The target is the tetrathionate reductase two-component response regulator from Moellerella wisconsensis.

Target sequence: MPIIHLVDDDPDVTDACQFLLETLGYESQVWNNSKNFIENVDLLTEGIVLLDMRMPEIDGRQVYKKLLDAHSTLAVIFLSAHGDIPMAVEQMKFGAIDFLQKPIDSQSLINALAHAEIATRKATQKYINMQRYHSLTPREKNICAYVIQGMLNREIADVACVSVRTVEVHRSRVMEKMAVKNIAELVNIMQSVNI

Starting minibinder sequence: SKEEYSLDEELIRRLLSAEDFSDEDVEALIRYMEDFLENAPQMSKESMLRNWMNVHNIVRRIVKRHPDHPGVERLLELLERLKEEIRRIIREQ

Nothing here was measured: every structure and every effect on binding is a computed prediction.

## Mutant 1

With E46->N + I86->L in the binder, predicted binding is weaker than in the starting design. On helix 3, E46 only grazes the target's S106 and Q107, whereas N46 hydrogen-bonds to S106. On helix 4, leucine rests against the target's F19 just as isoleucine does. The contacts do not explain the loss, and either mutation could be responsible. The starting sequence remains the working design.

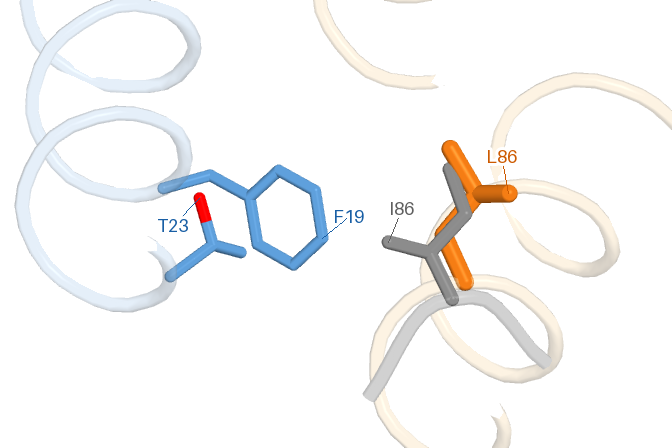
Binder mutation I86->L near target F19 and T23, with the old side chain in gray, the new one in orange and the target's residues in blue. Here and below, any dashes link polar atoms that lie close in one sampled model; a bond that most other predictions lack is treated as absent in the text.

## Mutant 2

The combination L16->A + I86->L underperforms the working design in silico. Binder position 16, on helix 1, has no lasting contact with the target as leucine or alanine. L86 again meets the target's F19, and the binder's H56 gains a hydrogen bond to target D15. Since both mutants so far contain L86, its different branching may suit the site less well, but it has not been tested alone. Neither mutation is kept.

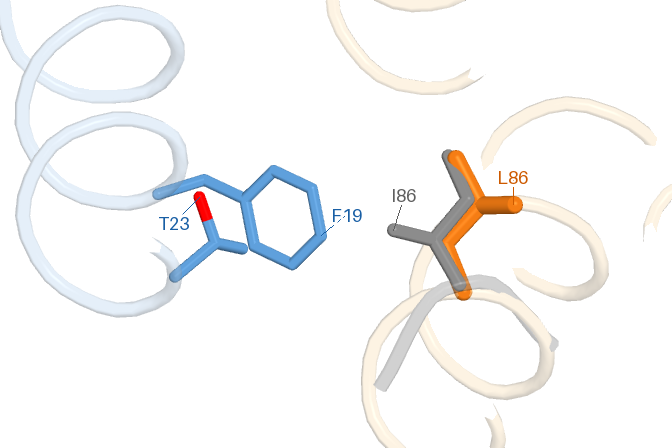
I86->L in the binder, shown with target F19 and T23.

## Mutant 3

W52->F makes the modelled interaction stronger. Both aromatic side chains reach from helix 3 to the target's F19. With phenylalanine in place, the binder's H56 hydrogen-bonds to target D15, and its R87 adds close contact to an existing salt bridge with target E22. The smaller ring probably covers F19 adequately while letting its neighbors settle closer. F52 enters the working design.

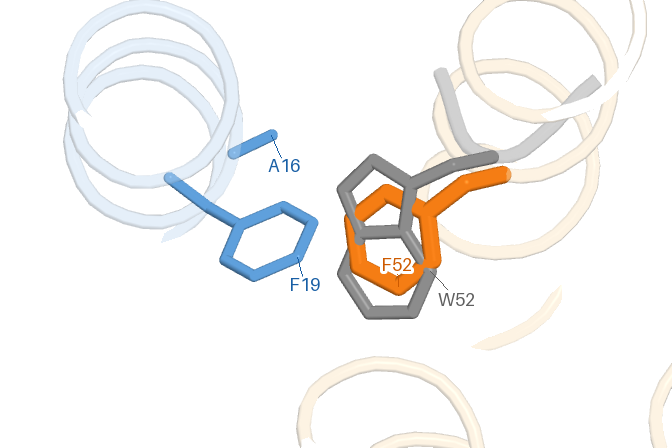
Binder mutation W52->F beside target A16 and F19.

## Mutant 4

Predicted affinity is much lower with L49->A + R60->L, and no reliable bound arrangement emerges. In the working design, these helix 3 residues hold separate parts of the site: L49 lies against the target's L20 and T23, while R60 touches D12 and forms a salt bridge with it. Alanine removes most of a hydrophobic side chain, and leucine offers nothing to an acidic partner. Either could contribute, and both are discarded.

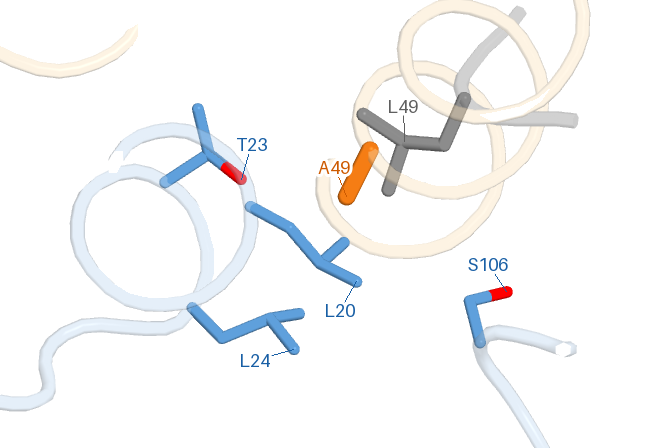
Binder mutation L49->A with target L20, T23, L24 and S106.

## Mutant 5

R87->F, on helix 4, is far inferior to the working design by the score. Arginine lies along the target's F19 and E22 and pairs with the E22 carboxylate. Phenylalanine keeps both contacts and reaches T23 as well, but cannot form the salt bridge. A second bridge, from binder K64 to target D10, also disappears. Extra nonpolar contact seems a poor exchange for these charge pairs, so R87 stays.

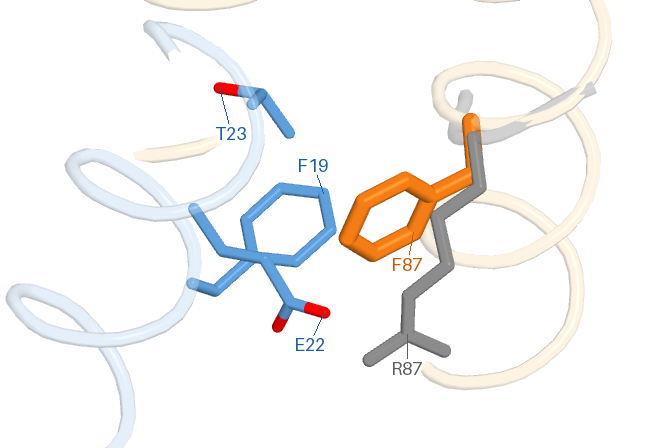
R87->F in the binder, alongside target F19, E22 and T23.

## Mutant 6

With K45->E + R87->I, the modelled interaction gets much weaker, and the binder cannot be placed with confidence. K45, on helix 3, only brushes the target's T23 and L24 in the working design, whereas R87 contacts F19 and bridges to E22. Losing that bridge again is a plausible cause, although reversing the charge at binder position 45 near an acidic surface may also hurt. The working design is unchanged.

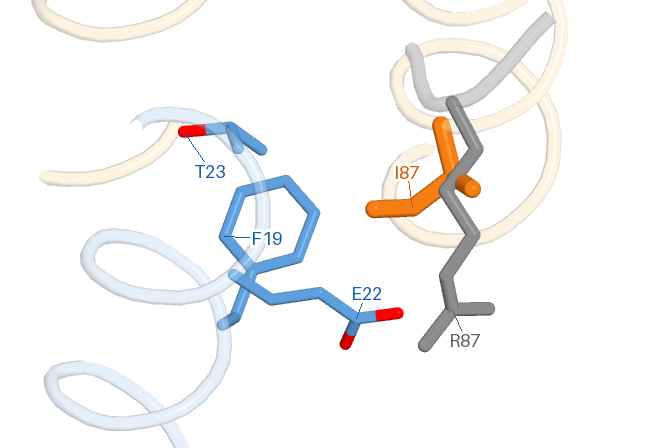
Binder mutation R87->I with target F19, E22 and T23.

## Mutant 7

L16->M + N57->H outperforms the working design in silico. Neither original residue touches the target consistently. Now M16 reaches from helix 1 to the target's P103, and H57 on helix 3 grazes the same proline. The binder's R60 switches its salt bridge from target D12 to D10 and gains contact with V13, while binder H56 loses its hydrogen bond to D15.

Flexible, nonpolar methionine is a good partner for a proline ring, so widening the interface to this loop may account for the gain. The two mutations cannot be credited separately, and both are carried forward.

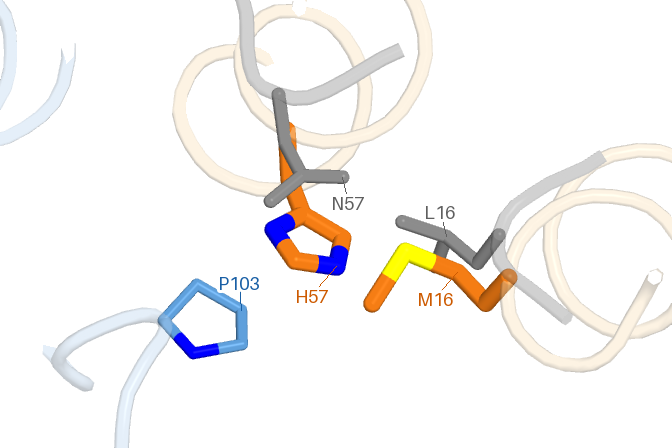
Binder mutations L16->M + N57->H near target P103.

## Mutant 8

For L49->E + I90->A, predicted binding is far weaker. In the working design, L49 covers the target's L20, T23, L24 and S106. Glutamate retains the L20 contact and hydrogen-bonds to S106, but gives up T23 and L24. On helix 4, shortening I90 to alanine removes another contact with T23. A carboxylate beside a leucine and an uncovered threonine are both plausible costs, and the pair is dropped.

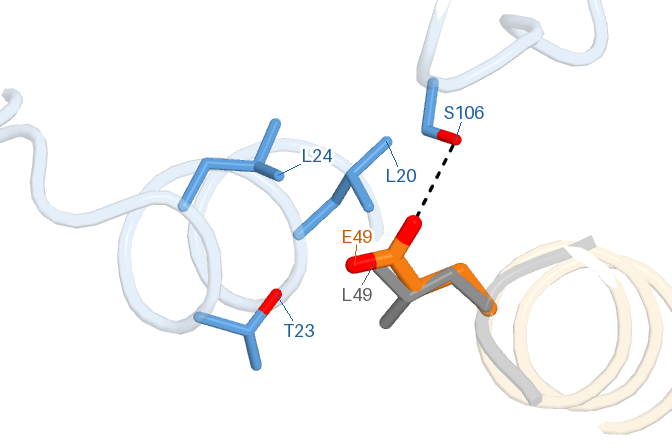
L49->E in the binder, facing target L20, T23, L24 and S106.

## Mutant 9

L49->R leaves predicted affinity about the same. Arginine keeps leucine's contacts with the target's L20, T23 and L24, though not S106, and hydrogen-bonds to T23, including its backbone. Meanwhile, the binder's K45 loses its own bond to that backbone. A charge is therefore tolerated here, perhaps because arginine's long carbon stem covers the patch while its tip finds a polar partner. With no clear gain, the working design keeps L49.

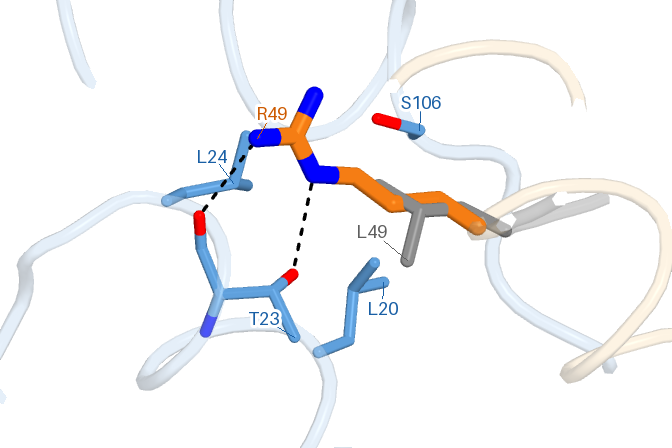
Binder mutation L49->R with target L20, T23, L24 and S106.

## Mutant 10

The L49->F mutant is inferior by the score. Phenylalanine touches the same target residues as leucine: L20, T23, L24 and S106. Around it, however, binder K45 loses its hydrogen bond to the T23 backbone, I90 leaves T23, and R87 loses close contact with E22 while keeping the salt bridge. The binder's H56 regains its bond to target D15. The rigid ring may prop this end of the interface open where a flexible chain can adjust. Leucine stays.

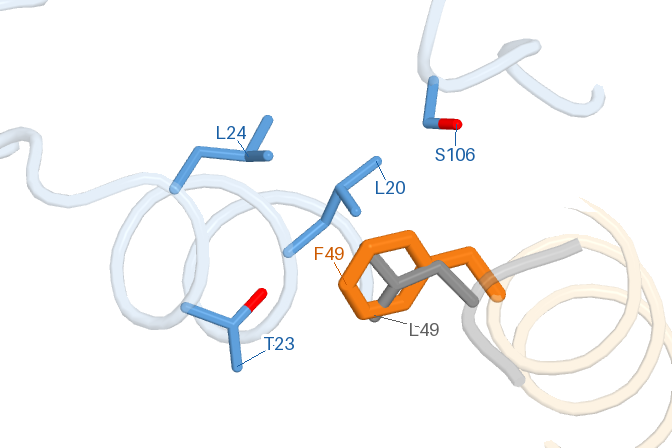
Binder mutation L49->F against target L20, T23, L24 and S106.

## Mutant 11

E73->Q makes no appreciable difference to the modelled interaction. This helix 4 position has no persistent contact with the target before or after the mutation, so its charge probably matters little to the interface. The mutation is not adopted.

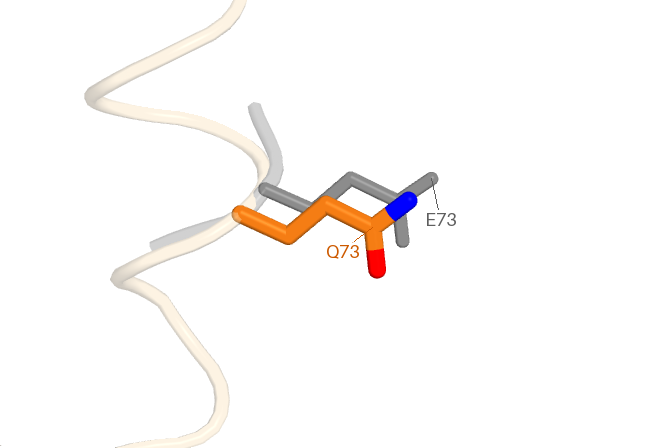
Binder mutation E73->Q, with no target residue near enough to be drawn.

## Mutant 12

With R60->Q, the binder performs about as well in silico as the working design. Arginine bridges to the target's D10 and touches D12 and V13, whereas glutamine keeps only the D12 contact. Elsewhere in the binder, K64 gains a salt bridge to target D12 and H56 hydrogen-bonds to D15. These neighbors appear to compensate, which suggests that position 60 need not be charged. R60 remains in the working design.

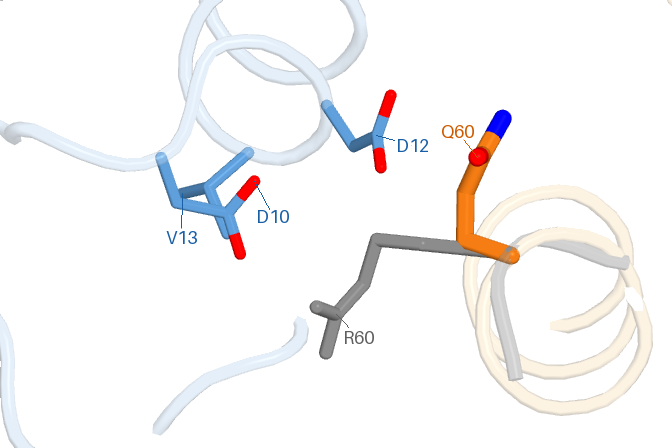
R60->Q in the binder, near target D10, D12 and V13.

## Mutant 13

R87->F, this time in the design carrying M16 and H57, gives lower predicted affinity. As before, the ring touches the target's F19, E22 and T23, and the salt bridge to E22 is lost. The penalty is smaller than in mutant 5, possibly because no second bridge goes with it. Seeing a loss in both backgrounds supports a role for the charge pair with E22, and arginine is retained.

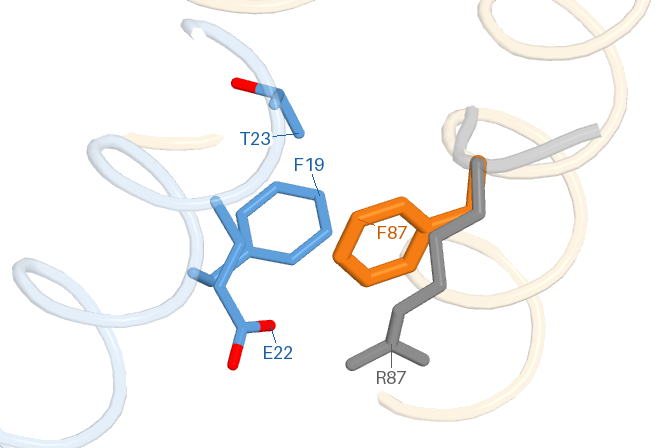
Binder mutation R87->F shown with target F19, E22 and T23.

## Mutant 14

Predicted binding is essentially unchanged by K64->R. Both side chains extend from helix 3 to form a salt bridge with the target's D10. The positive charge seems to matter more than which group supplies it. The working design keeps lysine.

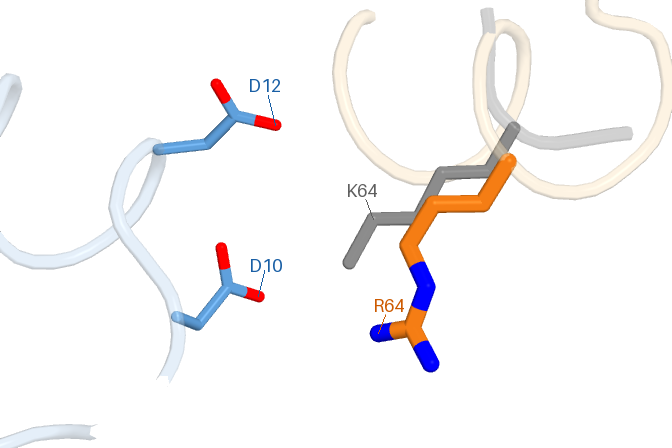
Binder mutation K64->R beside target D10 and D12.

## Mutant 15

F52->V + I86->L underperforms badly in silico, yielding no dependable model of the complex. In the working design, F52 and I86 approach the target's F19 from helices 3 and 4, so this mutant alters two sides of the same pocket. Valine is probably too short to replace an aromatic ring, but L86 also appears in two earlier mutants with weaker predicted binding and may share the blame. Neither is kept.

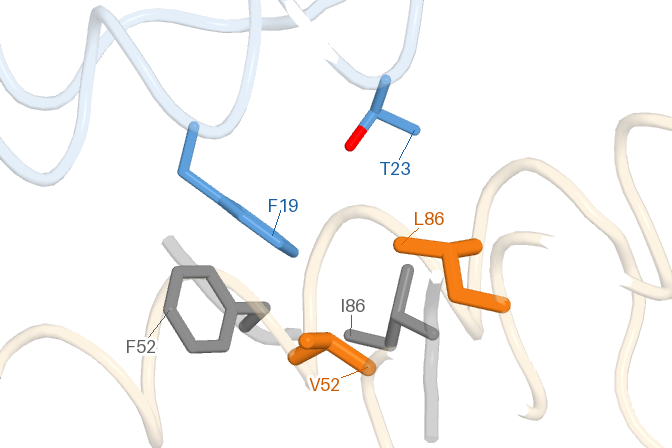
Binder mutations F52->V + I86->L around target F19 and T23.

## Mutant 16

With V59->A + R60->S, predicted affinity is higher. Position 59 on helix 3 makes no sustained target contact in either form. Serine at 60 touches the target's D12 but gives up arginine's bridge to D10 and contact with V13. The binder's K64 now bridges to both D10 and D12, and its H56 hydrogen-bonds to target D15.

Much the same rearrangement brings no gain in mutant 12, so contacts alone do not explain the improvement. The smaller serine may let the helix sit closer, or A59 may adjust the binder's internal packing. Both mutations join the working design.

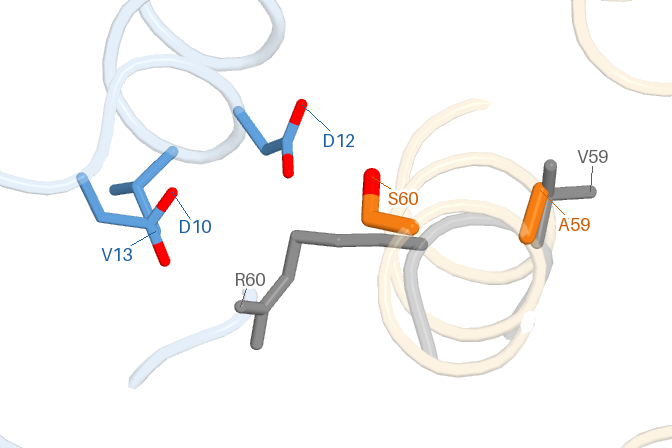
Binder mutations V59->A + R60->S near target D10, D12 and V13.

## Mutant 17

K83->L makes predicted binding much weaker, to the point that the binder's placement becomes uncertain. In the working design, this helix 4 lysine lays its carbon chain against the target's F19 and forms a salt bridge with D15. Leucine could provide nonpolar contact but no charge. The binder's E80 also lies close to target D15, so removing the lysine may leave their repulsion unbalanced. K83 stays.

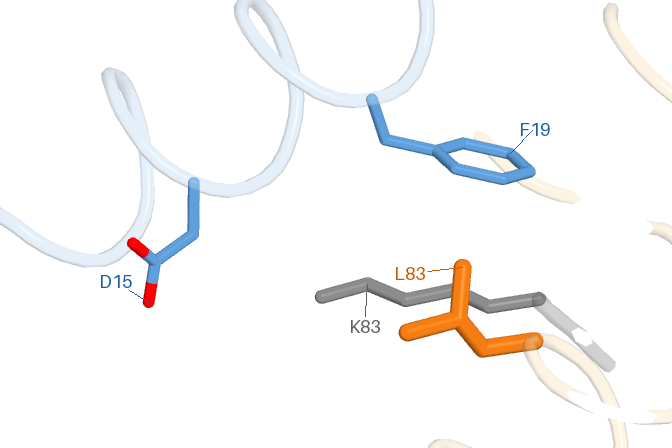
Binder mutation K83->L with target D15 and F19.

## The final design and what the target favors

The best design overall is mutant 16, which carries L16->M + W52->F + N57->H + V59->A + R60->S. Its predicted binding is far stronger than that of the starting design, and its interface is modelled with confidence.

Final sequence: SKEEYSLDEELIRRLMSAEDFSDEDVEALIRYMEDFLENAPQMSKESMLRNFMNVHHIASRIVKRHPDHPGVERLLELLERLKEEIRRIIREQ

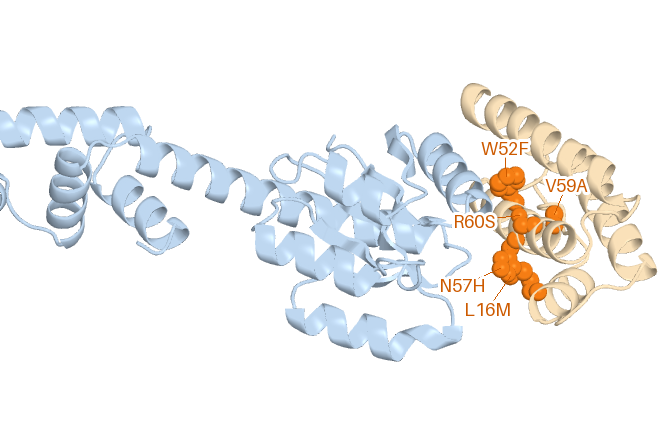
The whole final complex, with the target in pale blue, the binder in pale orange and side chains that differ from the start as orange spheres.

The predictions favor a nonpolar center on binder helices 3 and 4, bordered by positive charges. The target's F19 is surrounded by binder F52, I86 and the carbon chains of K83 and R87. Phenylalanine is preferred to tryptophan at 52, and isoleucine is the safer choice at 86, although leucine was only tried alongside other mutations. Binder L49 and I90 cover the target's L20 and T23, where position 49 accepts leucine or arginine but does less well with phenylalanine. Binder M53 lies against target A16 and L20, and H56 against D12 and A16, though neither was varied.

At the border, the predictions favor binder K83 opposite target D15, R87 opposite E22, and lysine or arginine at 64 opposite D10. Position 60 can be neutral and polar, with serine appearing in the best design together with A59. Methionine at binder position 16, introduced with H57, extends the interface to the target's P103. The remaining like-charge pairing of binder E80 with target D15 is an untested place to improve.

The clearest thing to avoid is a hydrophobic replacement for K83 or R87, since every such mutant has weaker predicted binding. Small side chains at 49, 52 or 90 and an acid at 49 also look risky, though the evidence comes only from double mutants. An added hydrogen bond is a poor guide on its own: the one from binder H56 to target D15 appears whether the modelled interaction gets stronger, gets weaker or stays level.